# Shaping a nanobody against an AsnC-family regulator

The starting design is a 122-residue nanobody (VHH) with no reliably predicted way of sitting on its target, an AsnC-family transcriptional regulator from Litoreibacter albidus. All structures and binding outcomes here come from computer modelling, and none is measured.

Target sequence: MSKMVETNHPVDQMDRKILRALQLDASLSQRDLADKVGMSQSACWRRLKALRDSGVINGQTIRINPQRVGLGLTVFVMVRTKHHSSDWLRLFRQKISAIPNVIDFYRIAGEYDYMFKVMAKDMNDFDRVYQLIIAKVDLDAVTSYITMEAIADQKDLPI

Starting nanobody: QVQLVESGGGVVQAGGSLRLSCAASGSNVKFILMAWYRQAPGNVRRLVAAISYGNGKTNYEDSVRGRFTISRDNAENTVSLQMNSLKPEDTAIYYCNVFSMDLSTYLMKHSWGQGTQVTVSS

Residues are numbered sequentially along each chain, without an antibody numbering scheme. Each step mutates the nanobody and is compared with the baseline, the best design so far.

## 1. Phe99Lys

Problem: The nanobody's Phe99, in CDR3, has no known partner while the pose is unsettled. What does trading its ring for a positive charge do?

Solution: Computed binding goes down. The pose stays uncertain, so contacts cannot explain the loss, and the starting design remains the baseline.

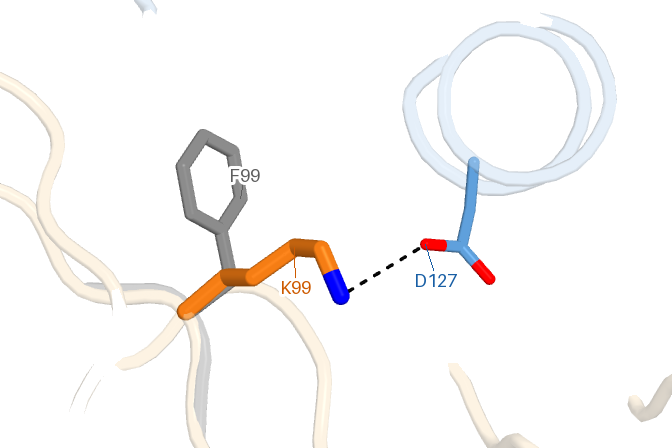
Phe99Lys near target Asp127, with the old binder laid onto the new pose, the old side chain gray, the new one orange and target residues blue. Dashes in these pictures mark polar contacts in a single prediction; the discussion ignores those that don't recur across predictions.

## 2. Ser52Arg

Problem: Ser52, in CDR2, likewise has no assignable contacts. How does a long, charged arginine fare in its place?

Solution: The mutant is expected to be a weaker binder and is dropped. With still no dependable pose, the cause is unclear.

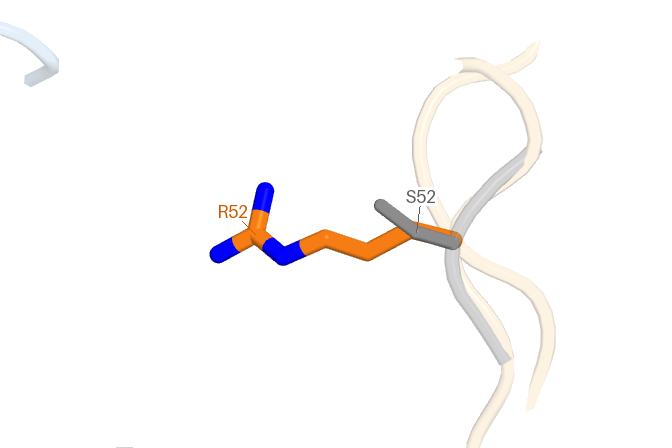
Ser52Arg, with the old binder laid onto the new pose and no target residue close enough to draw.

## 3. Met108His

Problem: Met108 is a flexible, nonpolar CDR3 residue whose partners are also unknown. What happens with a polar histidine ring?

Solution: Predicted affinity is lower, and the baseline stands. Neither version docks convincingly enough to show why.

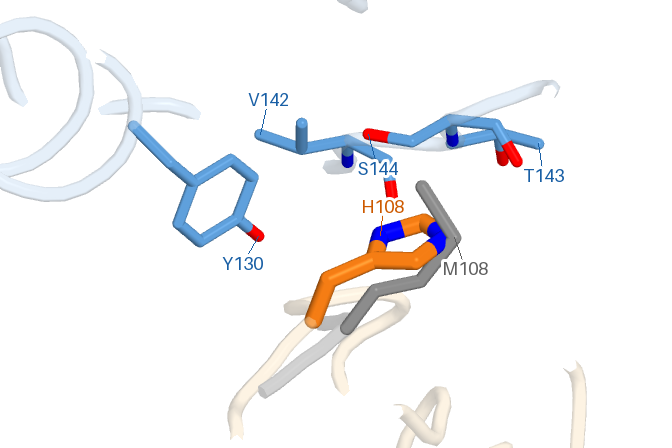
Met108His near target Tyr130, Val142, Thr143 and Ser144, with the old binder laid onto the new pose.

## 4. Leu107Ile

Problem: Leu107, also in CDR3, has no established contact. Does it matter if its side-chain branch moves one carbon closer to the backbone?

Solution: Computed binding goes up sharply, and this design becomes the baseline. A well-defined pose appears, with Ile107 resting against Tyr145 on a target strand. Isoleucine favors an extended backbone, which may help CDR3 line up beside that strand, though the contact alone hardly explains so large a gain.

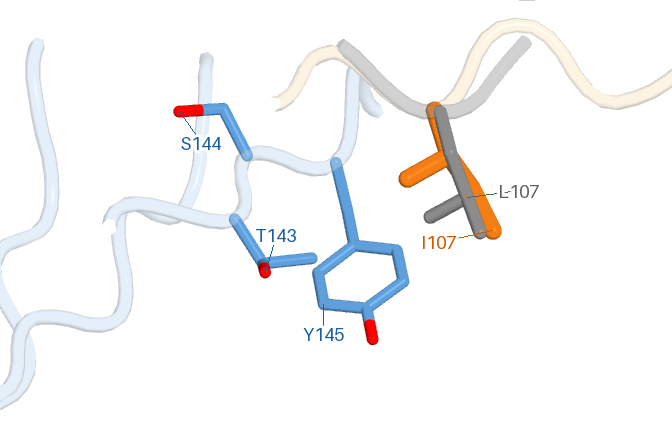
Leu107Ile beside target Thr143, Ser144 and Tyr145.

## 5. Asn59Glu

Problem: Asn59, in CDR2, grazes Gln131 and Ala135 on a target helix. What follows from a longer, negatively charged side chain?

Solution: Predicted affinity is much lower, so Asn59 stays. The model can no longer place the nanobody reliably. Glutamate's reach or charge may suit this edge poorly, but such faint original contacts leave the cause open.

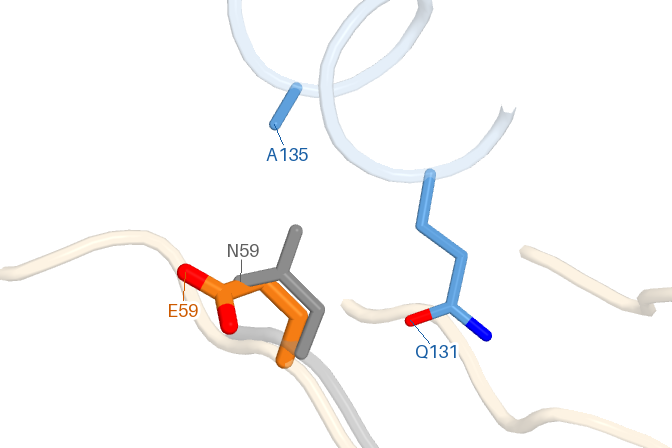
Asn59Glu near target Gln131 and Ala135.

## 6. Leu33Phe, Thr58Gly and Asn59Val

Problem: Leu33, in CDR1, lies against target Gln131. In CDR2, Thr58 brushes Gln131, and Asn59 brushes Gln131 and Ala135. How do a ring, a glycine and a valine fare together?

Solution: The combination is computed to be strongly unfavorable and is discarded. The pose dissolves. Added bulk, a looser backbone and a lost polar group are all candidates, which this step cannot separate.

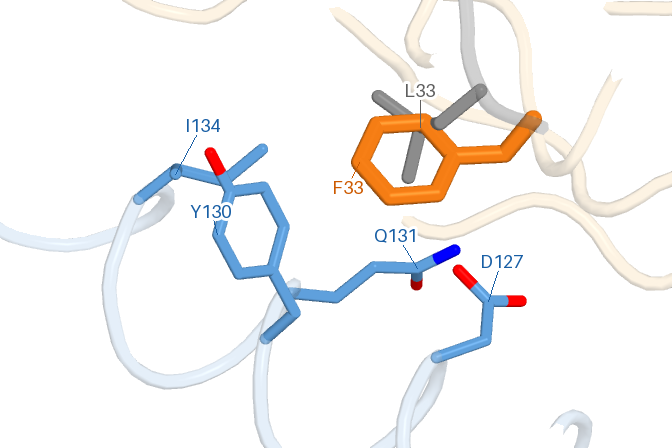
Leu33Phe among target Asp127, Tyr130, Gln131 and Ile134.

## 7. Leu33Phe

Problem: Leu33 still leans on target Gln131. What does phenylalanine do here by itself?

Solution: Computed binding falls steeply, and the mutation is rejected. Again there is no settled pose, perhaps because the rigid ring is too large to fit against the helix. This mutation could account for step 6, although that does not clear the other two.

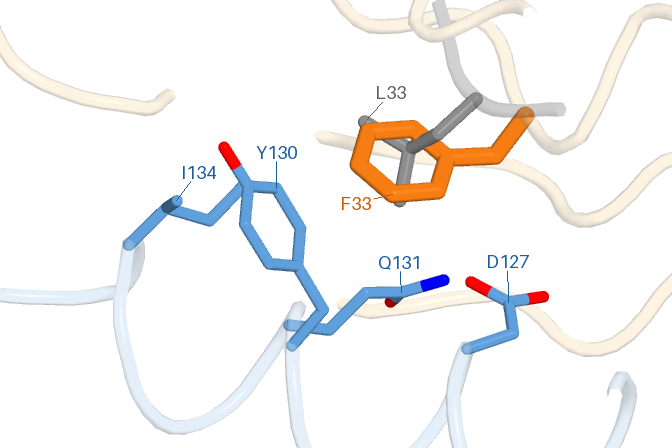
Leu33Phe alone, with target Asp127, Tyr130, Gln131 and Ile134.

## 8. Phe99Ala

Problem: In the baseline, the nanobody's Phe99 packs against Phe126 and Tyr130 of the target helix. What if it shrinks to a methyl group?

Solution: The mutant is expected to be a far weaker binder, so Phe99 stays. No reliable pose survives. Alanine probably leaves a gap beside the target's aromatic rings, and a need for a ring here would also fit the lysine result in step 1.

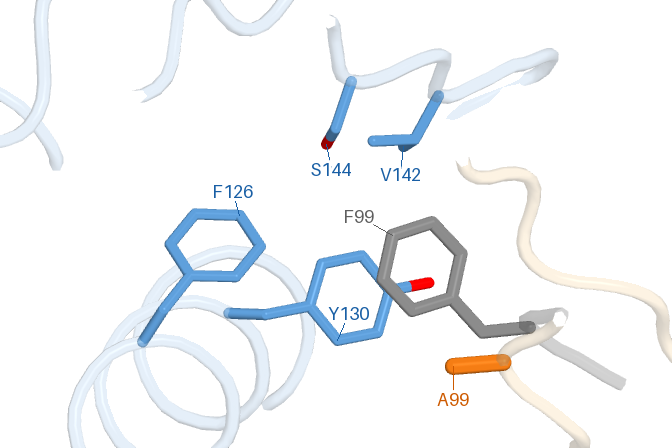
Phe99Ala facing target Phe126, Tyr130, Val142 and Ser144.

## 9. Leu33Ile

Problem: Leu33 contacts target Gln131. How does isoleucine, the same size but differently shaped, compare?

Solution: Predicted affinity is higher, and Ile33 joins the baseline. It touches Asp127 and Tyr130 as well as Gln131. Elsewhere, the nanobody's Lys57 gains a backbone hydrogen bond to Gln131, and its Met108 reaches target Val75. Isoleucine seems to spread along the helix without phenylalanine's bulk.

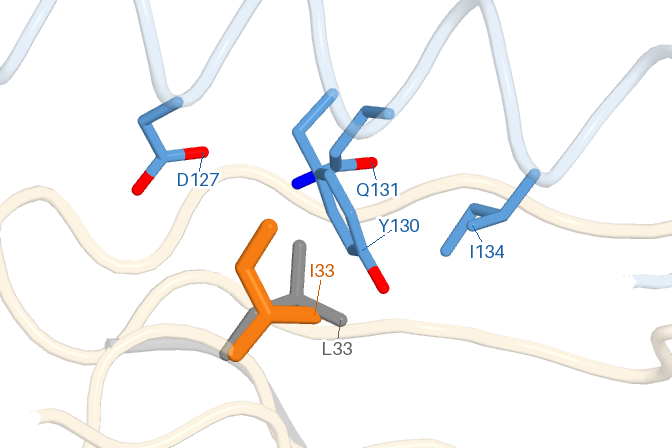
Leu33Ile against target Asp127, Tyr130, Gln131 and Ile134.

## 10. Tyr106Leu

Problem: Tyr106, in CDR3, only skims target Ser144 and Ile146. Does replacing its ring with leucine matter?

Solution: Computed binding is essentially unchanged, and the baseline keeps Tyr106. Leucine skims the same residues, while Met108 loses touch with Val75. The ring apparently contributes little to the interface.

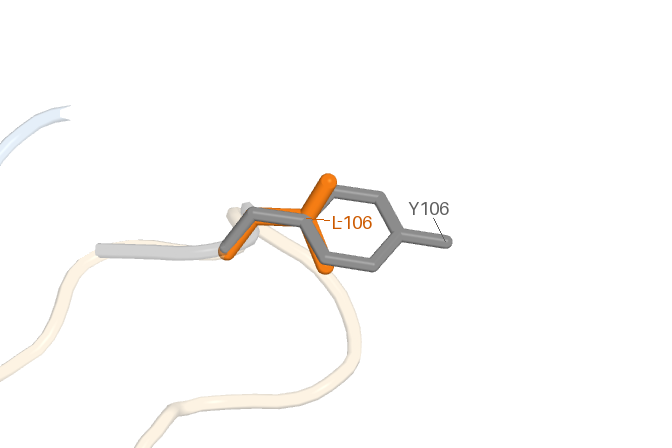
Tyr106Leu, with no target residue close enough to draw.

## 11. Ile51Leu

Problem: Ile51, in CDR2, has only a glancing contact with target Gln131. What does swapping isomers do here?

Solution: Predicted affinity stays about level, so Ile51 remains. Leu51 is just as marginal. The Lys57 bond to Gln131 and the Met108 contact with Val75 both disappear, suggesting that neither is essential.

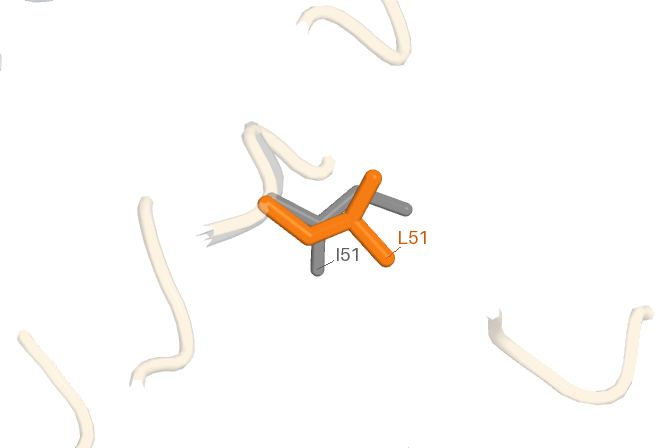
Ile51Leu, with no target residue within drawing range.

## 12. His110Phe

Problem: His110, in CDR3, hydrogen-bonds to target Tyr130, packs against Tyr130 and Val142, and pairs its backbone with that of Val142. How does a nonpolar ring compare?

Solution: The mutation is computed to be roughly neutral and is not kept. Phe110 gives up the hydrogen bond to Tyr130, but retains the packing and backbone pairing and also reaches Leu139 and Ala141. The nanobody's Arg45 stops packing on Asp138, and Met108 leaves Val75. Wider nonpolar contact may offset these losses.

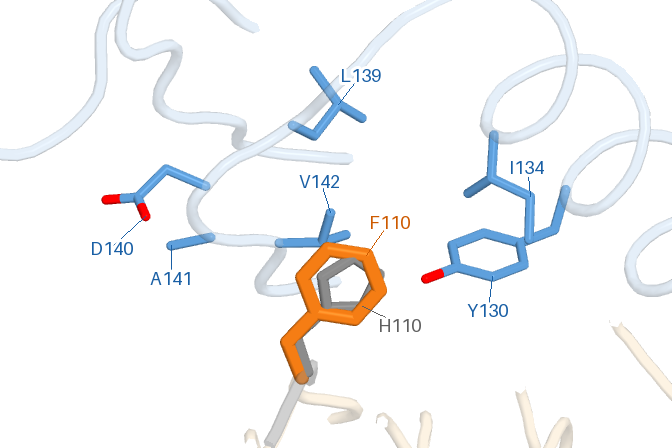
His110Phe among target Tyr130, Ile134, Leu139, Asp140, Ala141 and Val142.

## 13. Ile32Phe, Ser52Arg and Asn59Leu

Problem: Ile32, in CDR1, lightly touches target Met123 and Asp127. Ser52 hydrogen-bonds to Asp127, and Asn59 grazes Gln131 and Ala135. What happens with phenylalanine, arginine and leucine in their places?

Solution: Predicted affinity is far lower, and all three are dropped. The pose becomes uncertain, possibly through crowding along the helix. Arginine also fared poorly in step 2, but no single mutation can be blamed here.

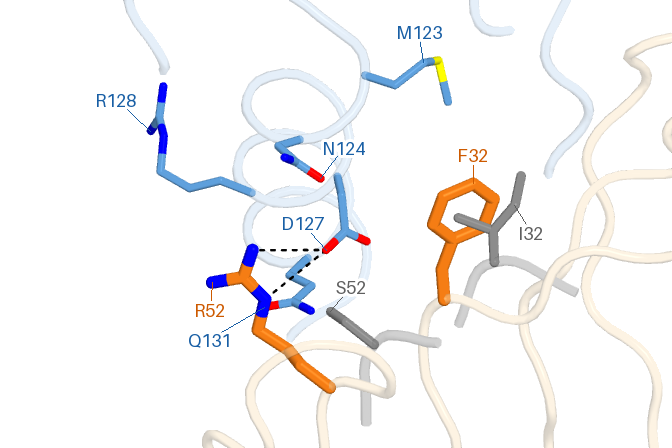
Ser52Arg and Ile32Phe near target Met123, Asn124, Asp127, Arg128 and Gln131.

## 14. Lys109Arg

Problem: Lys109, in CDR3, lies against Thr143 on the target strand. What does arginine do, with the same charge and more hydrogen-bond donors?

Solution: Computed binding hardly moves, and the baseline is unchanged. Arg109 hydrogen-bonds to Thr143 in place of the packing. The new bond may merely replace one that water would supply.

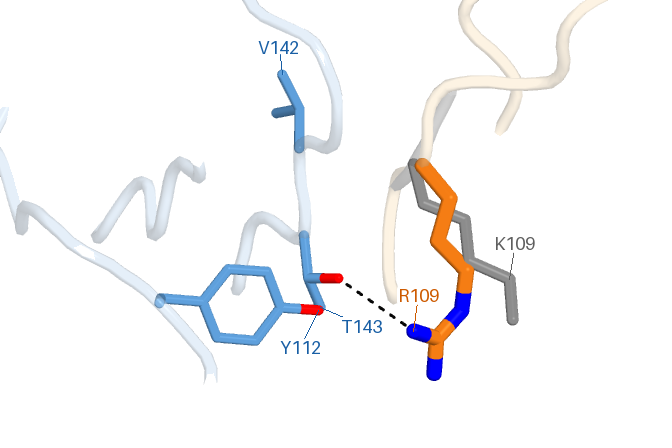
Lys109Arg near target Tyr112, Val142 and Thr143.

## 15. Phe99Tyr, Lys109Arg and His110Met

Problem: Phe99 packs against target Phe126 and Tyr130, and Lys109 against Thr143. His110 packs against and bonds to both Tyr130 and Val142. What comes of changing all three CDR3 residues?

Solution: This design is expected to be a stronger binder and becomes the baseline. Tyr99 keeps the aromatic packing and adds a hydrogen bond to Ser144, while Arg109 both packs on and bonds to Thr143. Met110 leaves Tyr130, lies against Ala141 and Val142, and preserves the backbone pairing. The nanobody's Arg45 loses a salt bridge with Asp140, and Met108 loses Val75.

Tyrosine's link between the target's helix and strand is a plausible source of the gain. However, only Arg109 has been tried alone, with no clear effect, so the credit belongs to the combination.

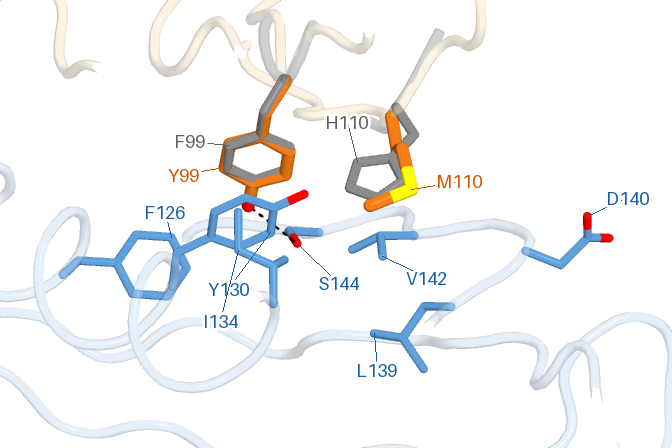
His110Met and Phe99Tyr with target Phe126, Tyr130, Ile134, Leu139, Asp140, Val142 and Ser144.

## 16. Ile33Leu, Ile51Lys and Tyr106Phe

Problem: Ile33 contacts target Asp127, Tyr130 and Gln131. Ile51 grazes Gln131, and Tyr106 skims Ser144 and Ile146. What is the joint effect of leucine, lysine and phenylalanine?

Solution: Predicted affinity is about the same, so the baseline holds. Leu33 keeps Tyr130 and Gln131 but loses Asp127, Lys51 has no lasting contact, and Phe106 skims the same residues as before. Met108 gains target Met123. Isoleucine's advantage at position 33 may depend on its surroundings, or be masked by the other mutations.

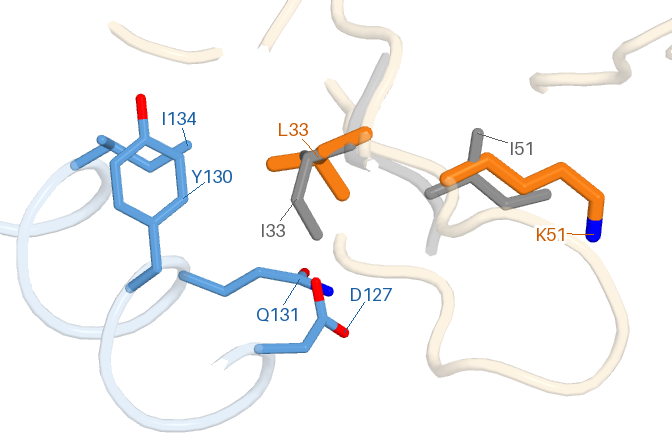
Ile33Leu and Ile51Lys, with target Asp127, Tyr130, Gln131 and Ile134.

## 17. Ser52Lys, Asn59Asp and Ile107Leu

Problem: Ser52 now hydrogen-bonds to target Gln131, Asn59 brushes Gln131 and Ala135, and Ile107 rests on Tyr145. How do two new charges and a return to leucine play out?

Solution: Computed binding goes down, and the set is rejected. Lys52 packs against Asp127, forms a salt bridge with it and hydrogen-bonds to Asn124. Leu107 touches Thr143 and Tyr145, and Met108 gains Met123. Meanwhile, Asp59 has no steady partner, Ile33 loses Asp127, and Lys57 loses its bond to Gln131.

The new salt bridge may come at the cost of fit along the helix, but the mutations cannot be judged separately. The pose survives with Leu107, so isoleucine is not required for docking in this background.

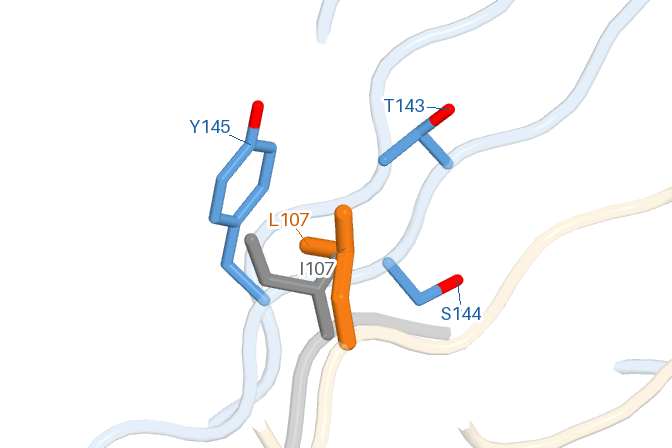
Ile107Leu beside target Thr143, Ser144 and Tyr145.

## What this target wants

The best design comes from step 15 and carries Leu33Ile, Phe99Tyr, Leu107Ile, Lys109Arg and His110Met. It has a well-defined modelled interface and far higher predicted affinity than the start.

Final nanobody: QVQLVESGGGVVQAGGSLRLSCAASGSNVKFIIMAWYRQAPGNVRRLVAAISYGNGKTNYEDSVRGRFTISRDNAENTVSLQMNSLKPEDTAIYYCNVYSMDLSTYIMRMSWGQGTQVTVSS

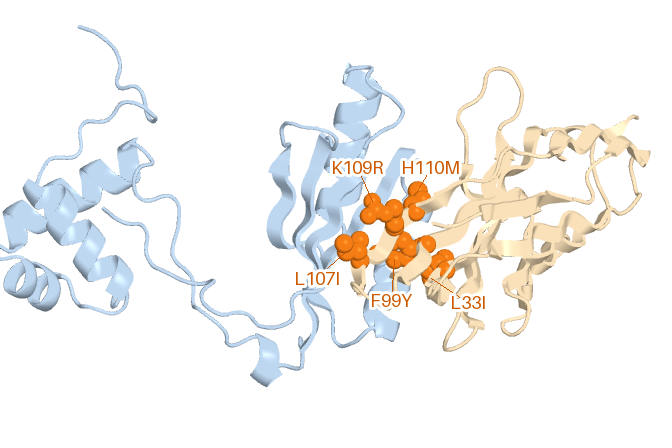
The final complex, with the target pale blue, the binder pale orange and side chains that differ from the start as orange spheres.

The predictions favor a CDR3 that runs along the target's strand, with the backbones of nanobody Met108 and Met110 bonded to target Ser144 and Val142. They favor isoleucine at 107 against Tyr145, and methionine at 108, which packs against Phe126, Ser144 and Ile146. Position 99 appears to need an aromatic ring against Phe126 and Tyr130, with tyrosine also reaching Ser144. Position 109 accepts lysine or arginine, and 110 accepts histidine, phenylalanine or methionine.

Against the target's helix, the predictions favor a branched aliphatic residue at nanobody position 33, preferably isoleucine, along with a small polar serine at 52 and asparagine at 59. Positions 51 and 106 are peripheral and tolerate the substitutions tried.

The nanobody's framework also takes part, though no step varies it. Val44 meets target His83, Leu47 covers Ile134 and Ala135, and Trp112 bonds to the backbone of Asp140. Arg45 forms a salt bridge with Asp138, despite lying near the like-charged Lys82.

The predictions argue against phenylalanine at 33, alanine or lysine at 99 and glutamate at 59. With less structural evidence, they also disfavor histidine at 108 and long, positively charged side chains at 52.